The target was a bacterial PIN domain-containing protein.

Target sequence: MPGITFDAGGLIAVDRHERRITVLLARASETRARVTIPASVLAQAIRKPERQVRLARLIRQPTTDVIDLDRVDATHVGRLLAVSGTADIVDAHVVVCARRAHQRVVTSDPDDLLRLDPSLEVLVV

Starting antibody Fv, with its heavy (H:) and light (L:) chains each numbered sequentially: VH: EVQLVESGGGLVQPGGSLRLSCAASGFTDEFSTMHWVRQAPGKGLEWVAYILPSSGTTYYADSVKGRFTISADTSKNTAYLQMNSLRAEDTAVYYCARGNFLLLNKGIPYWGQGTLVTVSS VL: DIQMTQSPSSLSASVGDRVTITCRASQSVSSIVAWYQQKPGKAPKLLIYSASRLRSGVPSRFSGSRSGTDFTLTISSLQPEDFATYYCQQSKNDPVTFGQGTKVEIK

All structures and binding effects were predicted from modelled interfaces, not measured.

With aspartate in place of H:Glu30 and leucine in place of H:Phe101, the modelled complex seemed far more loosely bound than the starting design, which served as the reference. H:Glu30 had formed a salt bridge with target Arg27, while H:Phe101 had rested against target Arg20 and Val23 and hydrogen-bonded to Arg20 through its backbone. The mutant could not be placed reliably on the target. The shorter aspartate may have fallen short of Arg27, but its effect could not be separated from the leucine's.

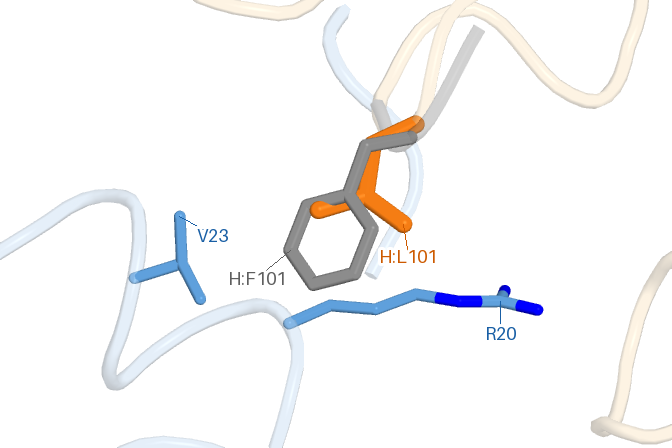
Leucine in place of H:Phe101 near target Arg20 and Val23, with the old side chain gray, the new one orange and target residues blue. Throughout, dashed lines are the polar contacts of just the one model drawn; a bond that most other predictions lack is treated as absent in the text.

Incorporating proline in place of H:Phe31 and serine in place of H:Thr57 was predicted to reduce affinity sharply. H:Phe31 had lain against target Arg27, and H:Thr57 had grazed target Arg19 and Val23. No dependable binding geometry emerged. Proline removes the aromatic ring and restricts the backbone, so it may have disturbed CDR-H1, although the serine could also have contributed.

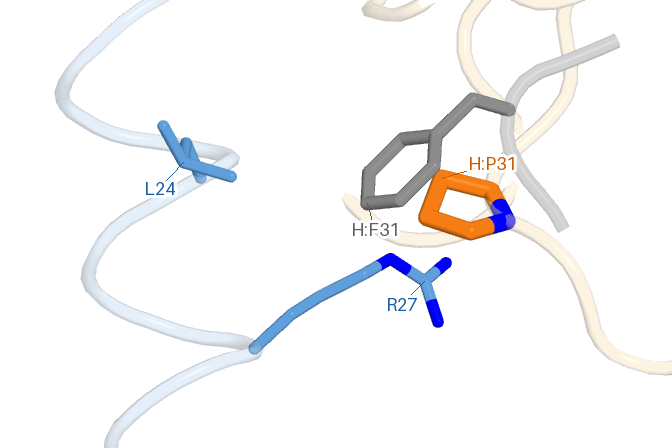
Proline in place of H:Phe31, with target Leu24 and Arg27.

Aspartate in place of H:Tyr59, together with glutamate in place of H:Phe101, appeared to impair predicted binding severely. The original rings had packed against target Arg19, Arg20 and Val23, and the mutant's position was uncertain. Acids might seem natural partners for arginines, but arginine also offers a flat face and a hydrocarbon stem for packing, which small charged groups probably covered poorly.

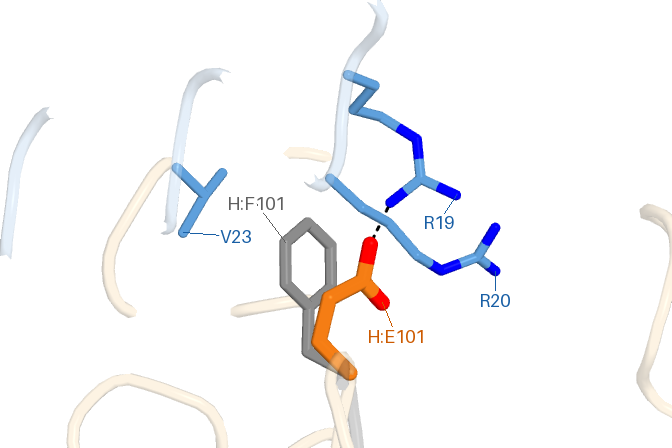
Glutamate in place of H:Phe101, with target Arg19, Arg20 and Val23.

Applied to this binder, arginine in place of H:Leu103 and serine in place of L:Arg53 were predicted to benefit binding. The leucine had only brushed target Val122, Leu123 and Val124. The arginine formed a salt bridge with target Glu121, though it also came near the like charge of target Arg104. Neither residue at L:53 made a lasting target contact. The salt bridge was a plausible source of the gain, but was not tested alone. Both changes were carried into the new reference.

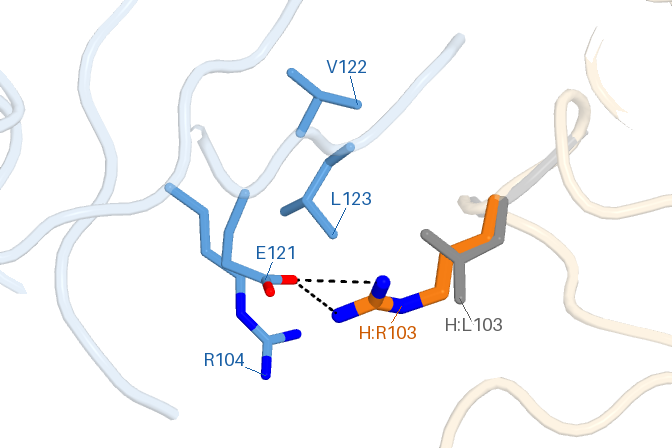
Arginine in place of H:Leu103, with target Arg104, Glu121, Val122 and Leu123.

With histidine in place of H:Asn100 and leucine back in place of H:Arg103, the modelled complex seemed about as tightly bound as the reference. Position H:100 had no persistent contact either way. The leucine gave up both the Glu121 salt bridge and the unfavorable approach to target Arg104. These may have offset each other, or the histidine may have compensated indirectly, so the arginine's value remained doubtful. The reference was retained.

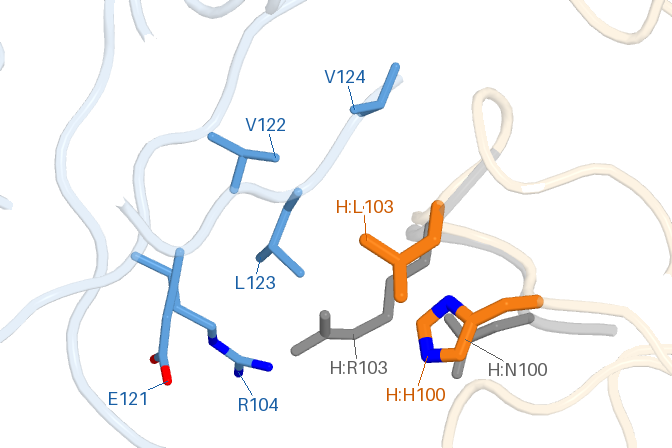
Leucine in place of H:Arg103 and histidine in place of H:Asn100, with target Arg104 and Glu121 through Val124.

Incorporating leucine in place of H:Phe101 and threonine in place of H:Leu104 was predicted to lower affinity greatly. H:Leu101 preserved the phenylalanine's packing and backbone hydrogen bond. H:Thr104, however, exchanged packing against target Arg20, Val124 and Val125 for a hydrogen bond to Arg20. This suggested that a small polar group was a poor substitute for hydrophobic coverage of the target's C-terminal valines.

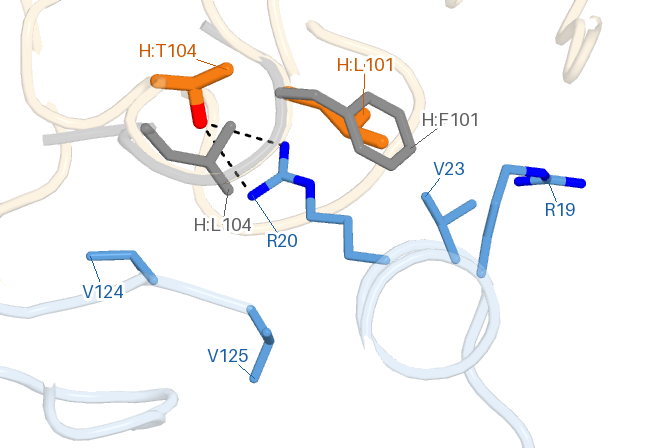
Leucine in place of H:Phe101 and threonine in place of H:Leu104, with target Arg19, Arg20, Val23, Val124 and Val125.

Asparagine in place of L:Ile32, paired with glycine in place of L:Lys92, appeared to harm predicted binding badly. The isoleucine had lightly touched target Ser108 and Val124, and the lysine had hydrogen-bonded to the Ser108 backbone. The mutant had no trustworthy placement. Glycine could not supply that side-chain bond and may also have loosened CDR-L3, while asparagine made a nonpolar edge polar.

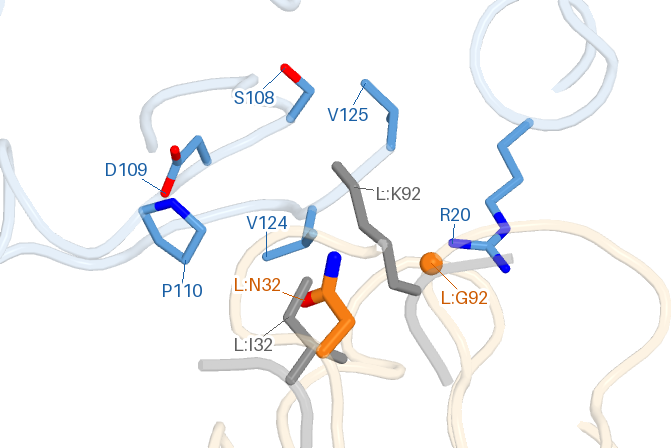
Asparagine in place of L:Ile32 and glycine in place of L:Lys92, with target Arg20, Ser108, Asp109, Pro110, Val124 and Val125.

In this binder, leucine in place of H:Phe31 and glutamine in place of L:Asp94 were predicted to be highly detrimental to binding. The phenylalanine had packed against target Arg27, and the aspartate had formed salt bridges with target Arg19 and Arg20. The mutant's contacts could not be established. Removing the countercharge to these arginines was a likely cost, possibly compounded by losing the ring.

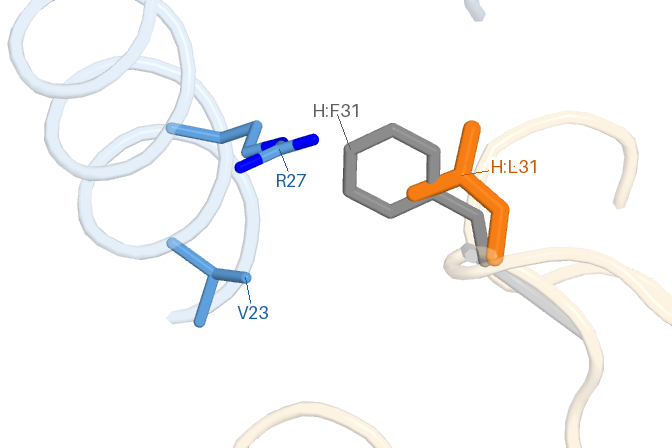
Leucine in place of H:Phe31, overlaid on the reference pose, with target Val23 and Arg27.

With glutamate in place of H:Phe101 and arginine in place of L:Ser30, the modelled complex seemed much more loosely bound. The serine had hydrogen-bonded to target Asp109. Although each new charge was opposite to that of a target neighbor, no convincing arrangement was found. Glutamate at H:101 had again accompanied a large loss, consistent with a need for nonpolar packing beside target Val23, though neither mutant isolated it.

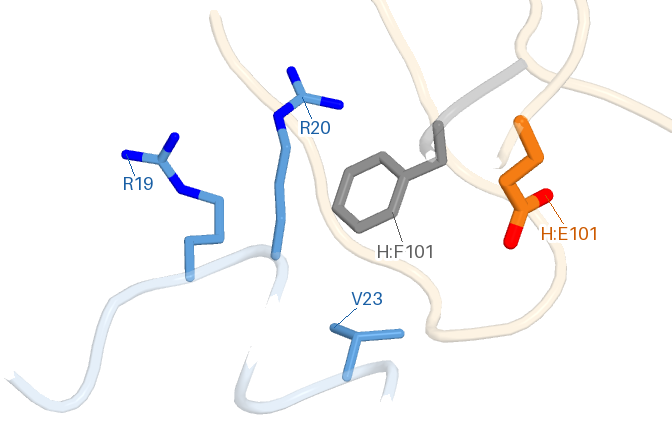
Glutamate in place of H:Phe101, overlaid on the reference pose, with target Arg19, Arg20 and Val23.

Incorporating tryptophan in place of H:Leu104 and serine in place of L:Ile32 was predicted to cut affinity steeply. The tryptophan still met target Arg20 but no longer packed on Val124 or Val125, and the serine lost the isoleucine's light contacts. Elsewhere, H:Tyr50 lost its hydrogen bond to target Arg20, and H:Thr57 its packing on Arg19. The bulky ring may have fitted poorly and shifted the interface.

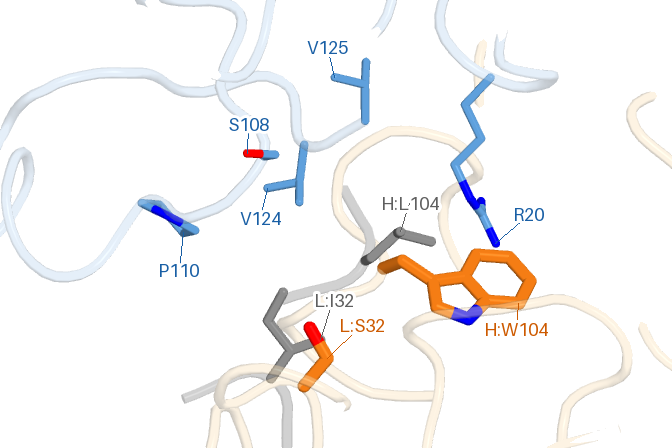
Tryptophan in place of H:Leu104 and serine in place of L:Ile32, with target Arg20, Ser108, Pro110, Val124 and Val125.

Leucine in place of H:Phe101, combined with isoleucine in place of H:Leu104, appeared to have little effect on predicted binding. H:Leu101 packed on target Arg20 and Val23, and H:Ile104 retained Arg20 and Val124, though not Val125. The hydrogen bonds from H:101 and H:Tyr50 to Arg20 disappeared, perhaps balanced by new packing of H:Phe31 on target Val23 and Leu24 and of H:Leu52 on Val23. This mutant differed from the threonine mutant only at H:104, so isoleucine was clearly preferred there, and leucine could be tolerated at H:101. The reference stayed unchanged.

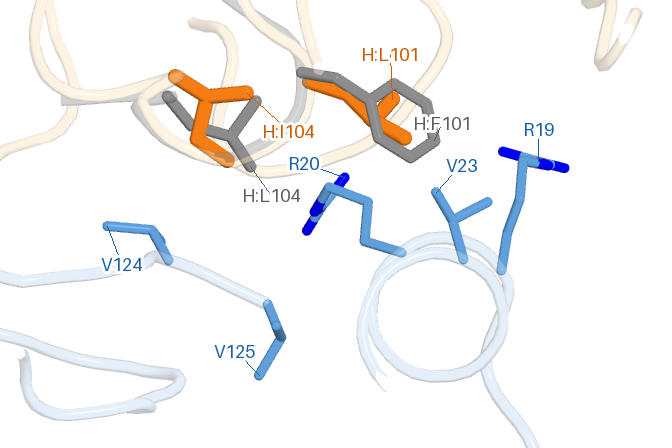
Leucine in place of H:Phe101 and isoleucine in place of H:Leu104, with target Arg19, Arg20, Val23, Val124 and Val125.

Applied to the reference, arginine in place of L:Lys92 and tyrosine in place of L:Val96 were predicted to be beneficial for binding. The arginine kept the hydrogen bond to the target Ser108 backbone and added another to that of Val125, as its broad guanidinium group can donate in several directions. The tyrosine just reached target Arg20, where valine had made no regular contact. Either could have helped, and both entered the reference.

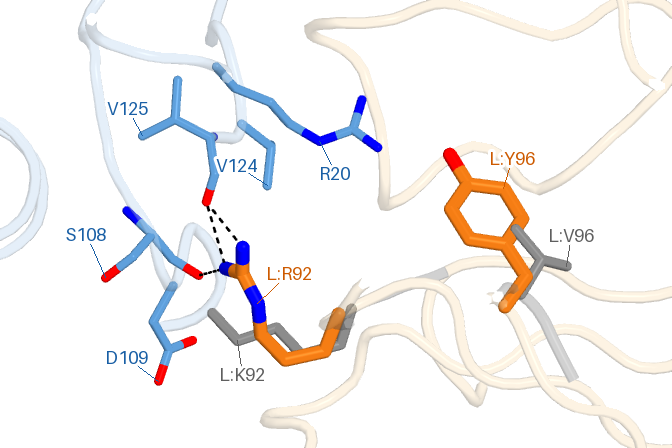
Arginine in place of L:Lys92 and tyrosine in place of L:Val96, with target Arg20, Ser108, Asp109, Val124 and Val125.

With tryptophan in place of H:Asn105 and glutamate in place of L:Tyr96, the modelled complex seemed far less tightly bound. The tryptophan kept the asparagine's packing on target Val124 and added Val122, while the glutamate lost the tyrosine's slight contact with Arg20. These contacts did not explain so large a drop.

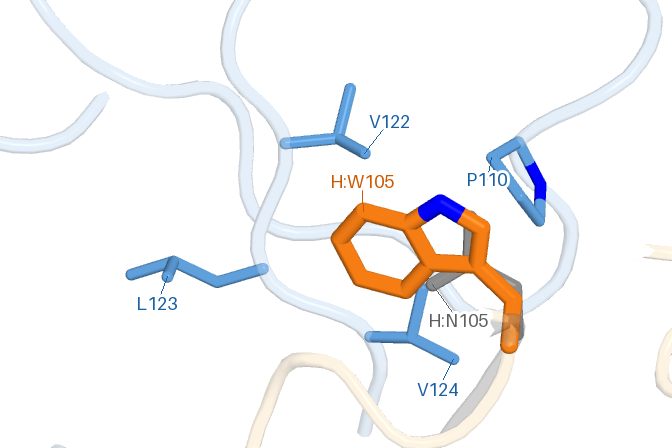
Tryptophan in place of H:Asn105, with target Pro110, Val122, Leu123 and Val124.

Incorporating tryptophan in place of H:Tyr59 and histidine in place of L:Arg92 was predicted to weaken affinity greatly. The tryptophan only skimmed target Arg19, and H:Thr57 also lost its packing there, although the H:Thr58 backbone gained a hydrogen bond to that arginine. The histidine lost the bonds to target Ser108 and Val125, probably for lack of reach. Either weakened patch could have contributed.

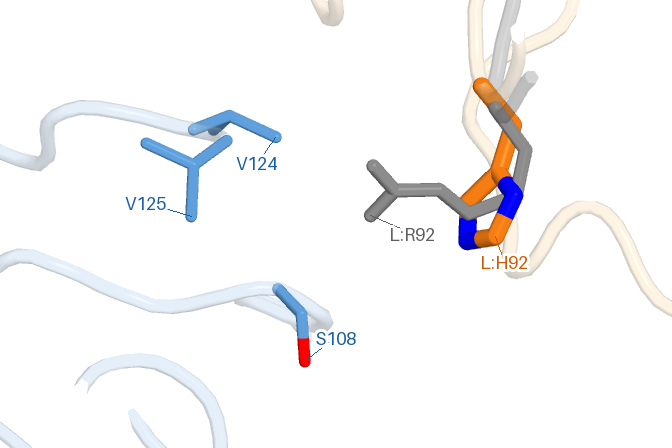
Histidine in place of L:Arg92, with target Ser108, Val124 and Val125.

The best design carried H:Arg103, L:Ser53, L:Arg92 and L:Tyr96. It was predicted to bind better than the start, with a confidently modelled interface, although the H:Arg103 salt bridge to target Glu121 was absent from that model.

Final sequence: VH: EVQLVESGGGLVQPGGSLRLSCAASGFTDEFSTMHWVRQAPGKGLEWVAYILPSSGTTYYADSVKGRFTISADTSKNTAYLQMNSLRAEDTAVYYCARGNFLRLNKGIPYWGQGTLVTVSS VL: DIQMTQSPSSLSASVGDRVTITCRASQSVSSIVAWYQQKPGKAPKLLIYSASSLRSGVPSRFSGSRSGTDFTLTISSLQPEDFATYYCQQSRNDPYTFGQGTKVEIK

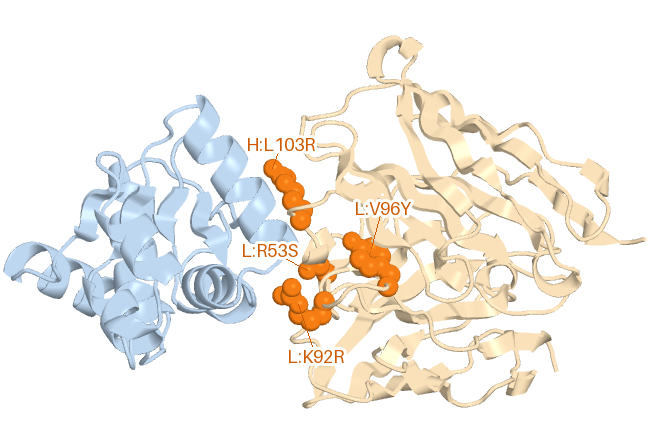
The final complex, with the target pale blue, the binder pale orange and side chains differing from the start as orange spheres.

Overall, the predictions favored meeting the target's helical arginines with both charge and packing: acids at L:94 for Arg19 and Arg20 and at H:30 for Arg27, aromatic rings at H:31, H:50 and H:59, and phenylalanine or leucine at H:101. At the target's C-terminus, they favored a medium-sized aliphatic residue at H:104 and a long hydrogen-bond donor at L:92, preferably arginine. H:Leu102, bonded backbone to backbone with target Val124, and L:Ser30, L:Ser31 and L:Arg66, facing target Asp109 and Asp111, also supported the modelled interface. Because changes came in pairs, the warnings were less certain, but the predictions argued against acids at H:59 or H:101, threonine or tryptophan at H:104, short residues at L:92, and removing the charge at L:94.